Scientist: A binder has to replace the water on a patch of protein with something better, satisfying polar groups while covering greasy ones. Here the patch belongs to a DUF447 domain-containing protein, and the binder is a 75-residue minibinder.

The target is: MALIKEGVVYEAIVTLLAGSEPYATPVGFWRLGDEVLIKLYKGSRTHSLLKTVENPVLNVTRDPFLFYRTAFKSESNGLTREDFIIDEEKGVAYLRNAEAYILLKLIGVVEYEHYGLFKYGILEAREGAVRCVEPYTRCYSSLIEMIVYATKVKAWRDLAGEELEAALRSIEDSFRVVSKTCRSRDYLVLAENIRRLVENWLRR

The starting binder is: MKTFYIDLSGANPIEKFEELAEEGKKSDNKKEIIDIIEFLALAAALLPEGKDKEKEIKKAAKLAKGLVDKLKEDQ

Colleague: All the structures and binding effects we discuss are computed, not measured. The starting binder has no reliable placement on the target.

Scientist: Take S to A at position 9, in a binder loop, with F to K at position 39, in helix 2. Does that variant bind more poorly or more strongly than the start?

Colleague: More poorly, the predictions say. The loop loses a hydroxyl, and the helix trades an aromatic ring for a positive charge. Neither design docks convincingly, so contacts cannot explain the difference.

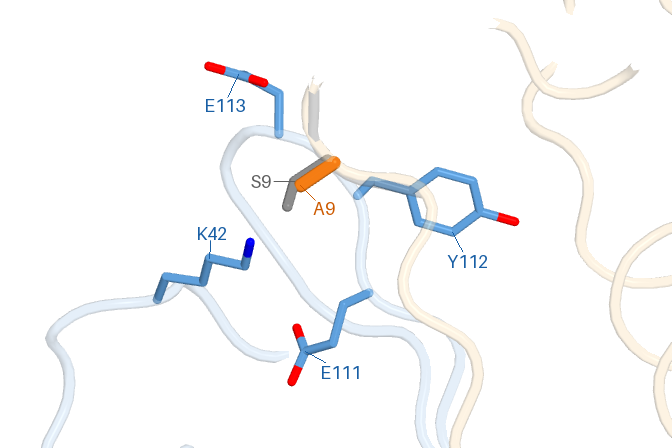
S to A at position 9, with the old side chain gray, the new one orange, and target K42, E111, Y112 and E113 blue. In every panel, a dashed line is a polar contact in that particular model; a bond that most other predictions lack is treated as absent in the text.

Scientist: Does F to T at position 39, with P to I at position 48, favour binding or disfavour it?

Colleague: It is predicted to disfavour it. Threonine generally suits helices poorly, and removing proline loosens a loop, but there is no dependable interface to check either idea against.

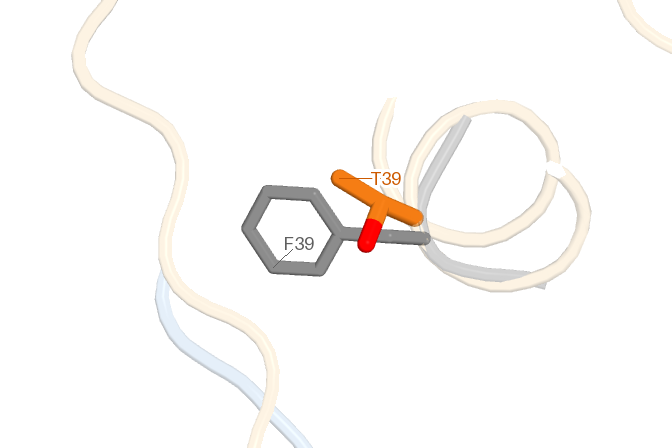
F to T at position 39, with the old binder laid onto the new pose and no target residue close enough to draw.

Scientist: How does T to V at position 3, with D to K at position 7, fare against the start?

Colleague: It fares worse in the modelling. The opening loop loses a hydroxyl and a charge in strand 1 is reversed, while the binder's placement stays uncertain.

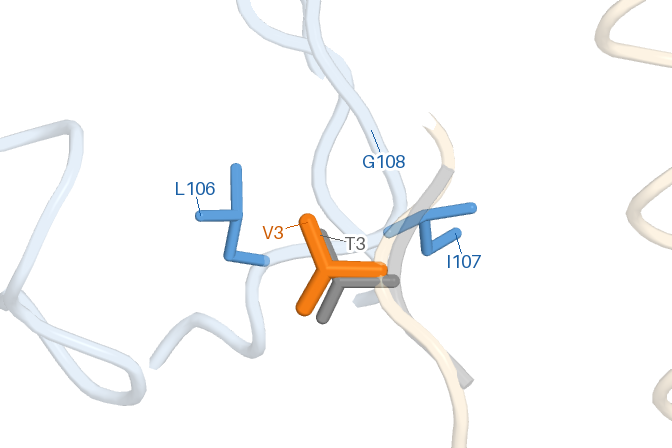
T to V at position 3, with target L106, I107 and G108.

Scientist: With S to T at position 9 and L to R at position 42, is binding weaker or stronger?

Colleague: It is expected to be weaker. The loop gains a methyl group and helix 2 exchanges a hydrophobic side chain for a charged one. Again, no trustworthy contacts show why.

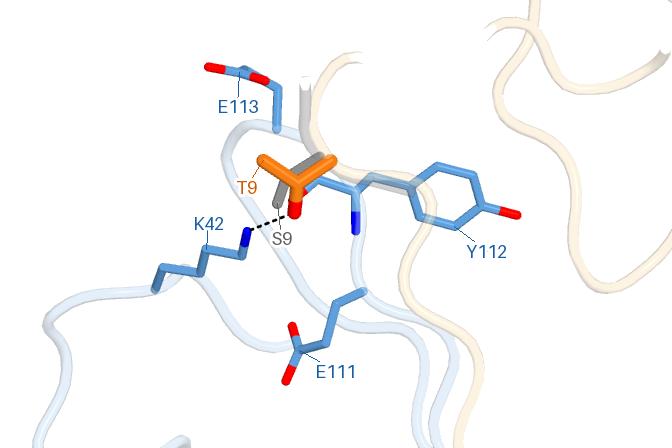
S to T at position 9, with target K42, E111, Y112 and E113.

Scientist: Is binding favoured or disfavoured by I to D at position 6 with L to F at position 42?

Colleague: Disfavoured, by prediction. Aspartate is a poor strand former and phenylalanine adds bulk to helix 2, though without a settled pose these are only possible causes. The start remains the best design so far.

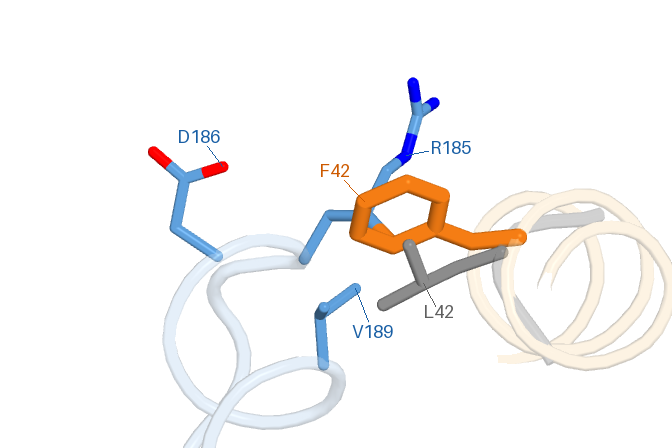
L to F at position 42, with the old binder laid onto the new pose and target R185, D186 and V189.

Scientist: How does L to V at position 8, with L to G at position 46, fare?

Colleague: Far better in the predictions, and both edits carry forward. The binder now docks along a target strand. Its V8, just past strand 1, forms a backbone-to-backbone hydrogen bond with target E111 and rests against target Y112. Its G46, in helix 2, only grazes target Y112 and Y115. Smaller side chains may let the backbones approach each other, but neither edit can be credited alone.

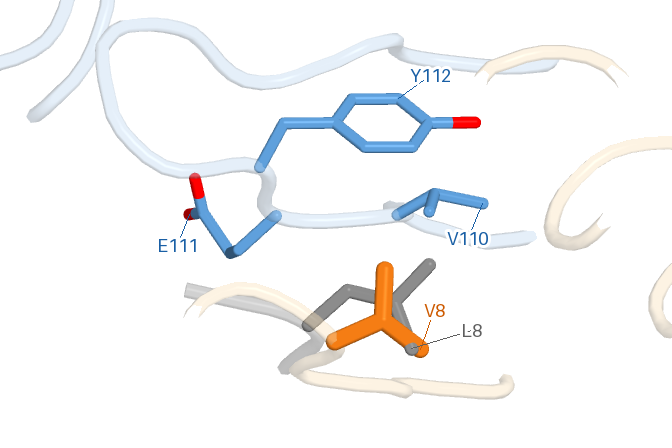
L to V at position 8, with target V110, E111 and Y112.

Scientist: Does T to I at position 3, with P to I at position 13, bind more poorly or more strongly than the best design so far?

Colleague: Far more poorly, as modelled. Binder T3 lies against target L106, while P13, in helix 1, has no lasting target contact. With both replaced, the binder has no clear placement, and the contacts do not reveal which edit is responsible.

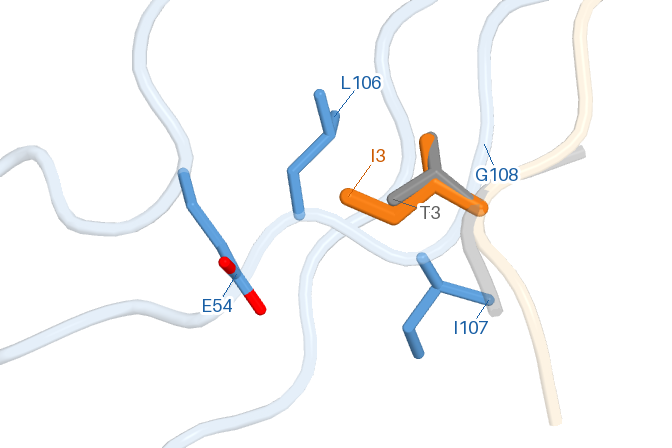
T to I at position 3, with target E54, L106, I107 and G108.

Scientist: Suppose T to I at position 3 and P to I at position 13 come with F to L at position 39. Does that favour binding or disfavour it?

Colleague: It strongly disfavours predicted binding relative to the best design so far. The binder docks, but in a shifted position. Its I3 meets target E54 and L106, and I13 reaches target Y112. L39 keeps the phenylalanine's contacts with target V110 and K119, exchanging G108 and V109 for L117.

Binder F4 and Y5 gain contacts too, but I6 leaves target V110, and S9 loses both target Y112 and its backbone bond to E111. The added packing apparently cannot make up for that disturbance.

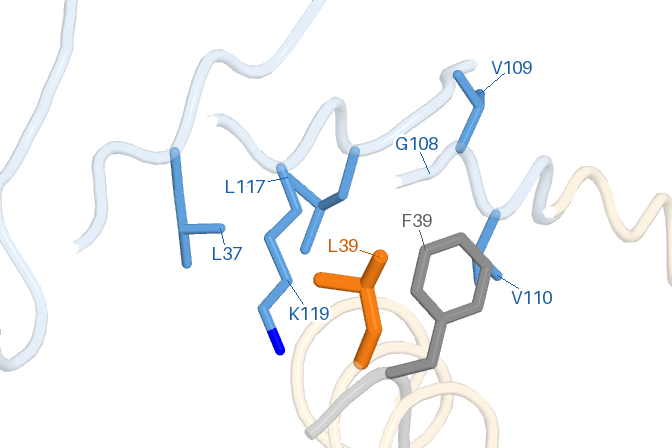
F to L at position 39, with the old binder laid onto the new pose and target L37, G108, V109, V110, L117 and K119.

Scientist: How does I to A at position 36, with G to I at position 46, compare?

Colleague: It is predicted to fare worse. Both sit in helix 2, and position 36 makes no steady target contact either way. I46 presses against target V110, Y112 and L117, where glycine hardly reaches the surface, and binder P48 also meets Y112. However, binder S9 loses its backbone bond to target E111, and binder L42 and A43 lose theirs to Y112. Bulk at position 46 may be crowding out hydrogen bonds.

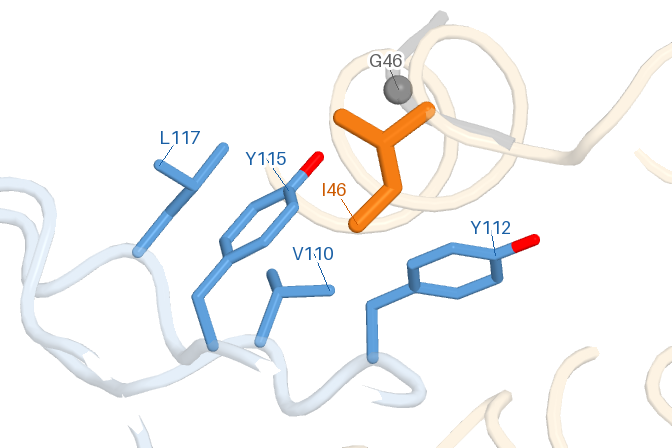
G to I at position 46, with target V110, Y112, Y115 and L117.

Scientist: Is binding weaker or stronger with V to I at position 8 and S to R at position 9?

Colleague: Far weaker, by prediction. Binder V8 and S9 both bond to the backbone of target E111 and lie against Y112, with S9 also touching target E113. Enlarging both leaves no reliable pose, which suggests this loop has little spare room.

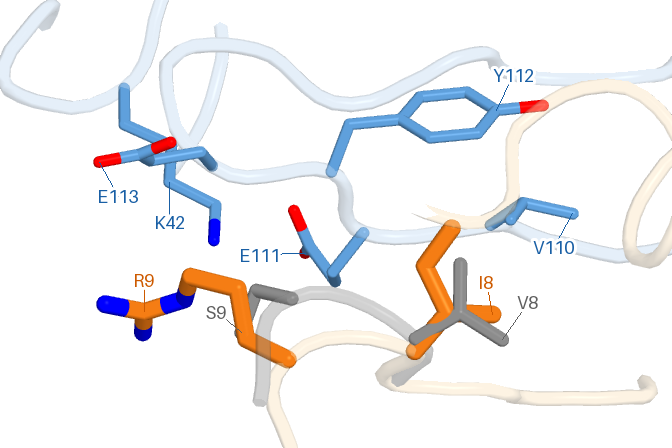
V to I at position 8 and S to R at position 9, with target K42, V110, E111, Y112 and E113.

Scientist: Does A to S at position 11, with F to L at position 39, favour binding or disfavour it?

Colleague: It greatly favours predicted binding, making this the best design so far. Loop position 11 has no steady target contact before or after. L39 keeps target G108 and V110 but gives up the ring's contacts with V109 and K119, and binder L42 also leaves K119. Meanwhile, binder M1 gains a backbone hydrogen bond to target K105, and T3 bonds to the backbone of target L106.

Leucine may let the binder seat more comfortably. Still, the serine could contribute, and leucine does not rescue the variant with isoleucines at positions 3 and 13.

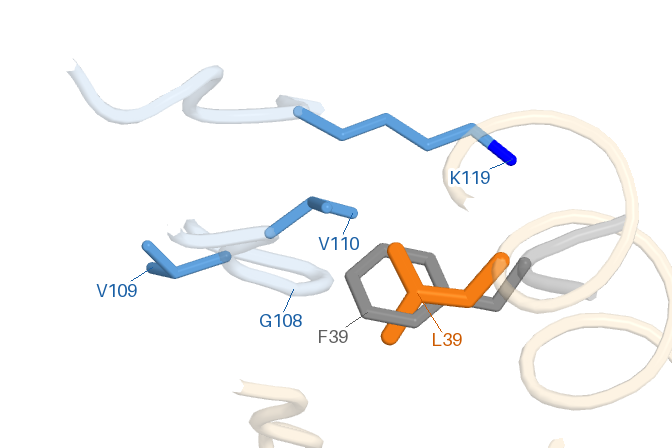
F to L at position 39, with target G108, V109, V110 and K119.

Scientist: How does A to G at position 43, with G to I at position 46, fare?

Colleague: Far worse in the modelling, with no dependable docking. Binder A43 sits on target V110, and its backbone bonds to target Y112. Glycine removes that methyl group and may loosen helix 2, while isoleucine again adds bulk near Y112. Either could be harmful.

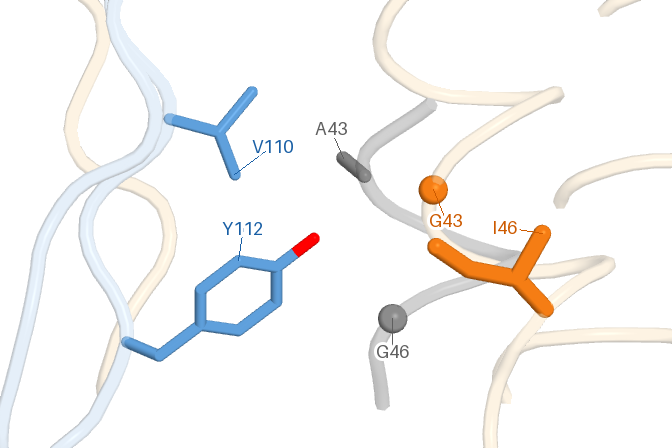
A to G at position 43 and G to I at position 46, laid onto the earlier design's pose, with target V110 and Y112.

Scientist: Does D to L at position 7, with L to Y at position 47, bind less well or better?

Colleague: Much less well, the predictions say. Binder D7 lies against target E111, and loop residue L47 just brushes target Y112. Removing an acid beside another acid might seem helpful, yet the variant loses its defined placement. The old contacts do not explain so large a drop.

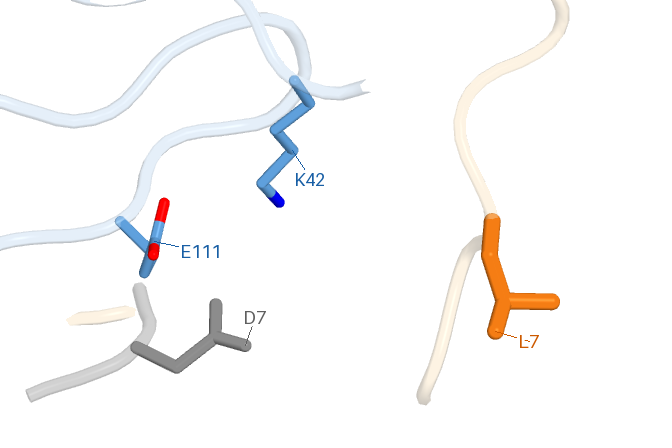
D to L at position 7, laid onto the earlier design's pose, with target K42 and E111.

Scientist: Take I to S at position 6, E to Y at position 38 and L to V at position 47. Is binding favoured or disfavoured?

Colleague: Heavily disfavoured, as computed, and the pose becomes uncertain. Binder I6 pairs its backbone with target V109 and E111 while covering V110. Binder E38, in helix 2, forms a salt bridge with target K119, though it sits near the like charge of target E35. Losing the hydrophobic cover and the bridge plausibly matters more than shortening the lightly engaged L47.

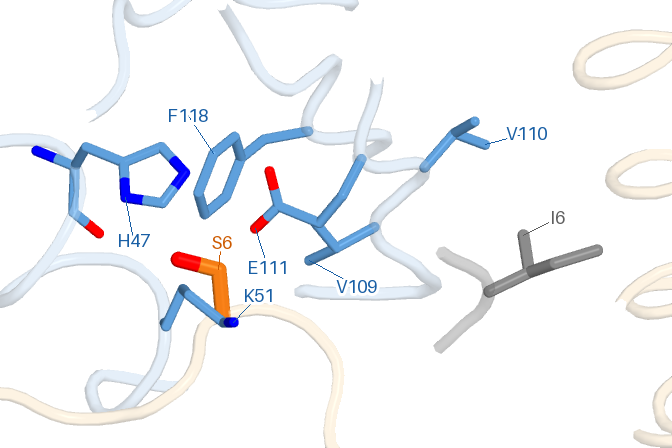
I to S at position 6, laid onto the earlier design's pose, with target residues including V109, V110 and E111.

Scientist: How does the variant with T to Y at position 3, E to S at position 38 and E to K at position 56 fare?

Colleague: It is predicted to fare better, and all three edits are kept. Where T3 engages only target L106, Y3 spreads across L106, I107, G108 and V109 and hydrogen bonds to the backbone of target K51. Binder M1 trades its bond to target K105 for packing against T52, V53 and E54.

Binder S38 replaces the salt bridge to target K119 with a hydrogen bond, probably easing repulsion from target E35. Position 56, in helix 3, has no steady target contact in either form. The edits' separate shares are unknown.

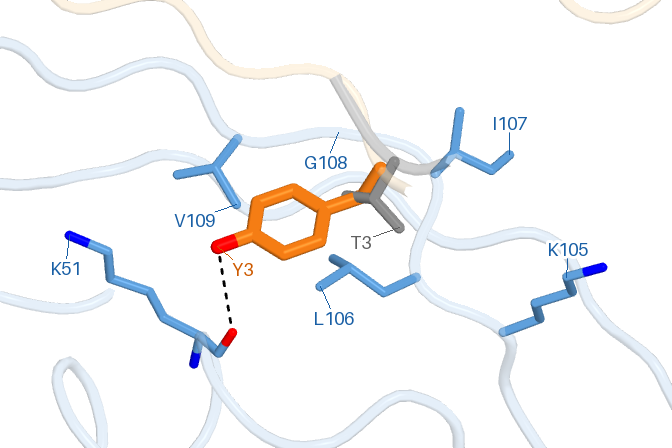
T to Y at position 3, with target K51, K105, L106, I107, G108 and V109.

Scientist: With I to A at position 6 and S to A at position 38, is binding poorer or stronger?

Colleague: It is expected to be far poorer, and no convincing pose remains. Alanine offers little of isoleucine's cover for target V110 and lacks serine's hydroxyl for target K119. Either loss could account for the result.

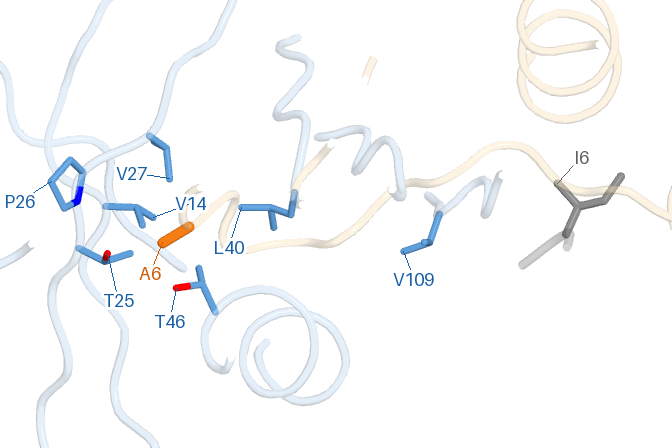
I to A at position 6, laid onto the earlier design's pose, with target residues including V27, L40, T46 and V109.

Scientist: Which design is best overall?

Colleague: The one carrying Y3, V8, S11, S38, L39, G46 and K56. It is predicted to bind far better than the start, with a confidently modelled interface.

Its sequence is: MKYFYIDVSGSNPIEKFEELAEEGKKSDNKKEIIDIISLLALAAAGLPEGKDKEKKIKKAAKLAKGLVDKLKEDQ

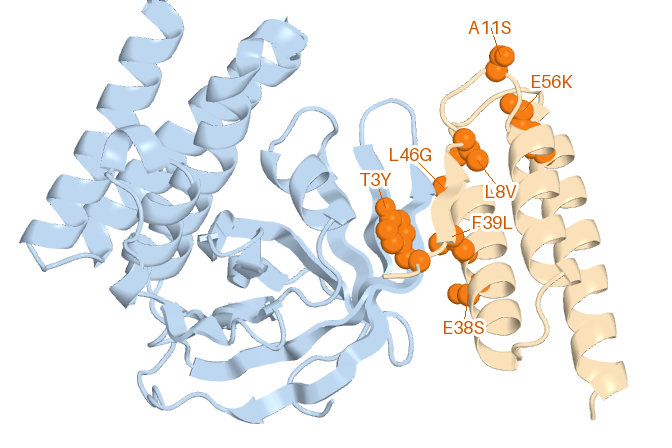
The whole final complex, with the target pale blue, the binder pale orange, and side chains that differ from the start as orange spheres.

Scientist: What does this target want from a binder?

Colleague: The predictions favour backbone pairing along its strand: binder F4 with target I107 and V109, I6 with V109 and E111, and V8 and S9 with E111. Around that pairing, they favour a hydrogen-bonding aromatic at binder position 3, a branched hydrophobic residue at 6, and compact residues at 8 and 9.

On binder helix 2, they favour aliphatic L39, L42 and A43 over target V110, a small neutral hydroxyl at 38 for target K119, and glycine at 46 beside target Y112. They disfavour shrinking position 6, enlarging 8, 9 or 46, and gaining packing at the cost of backbone hydrogen bonds. Because the edits come in groups, each preference at a single position remains an inference.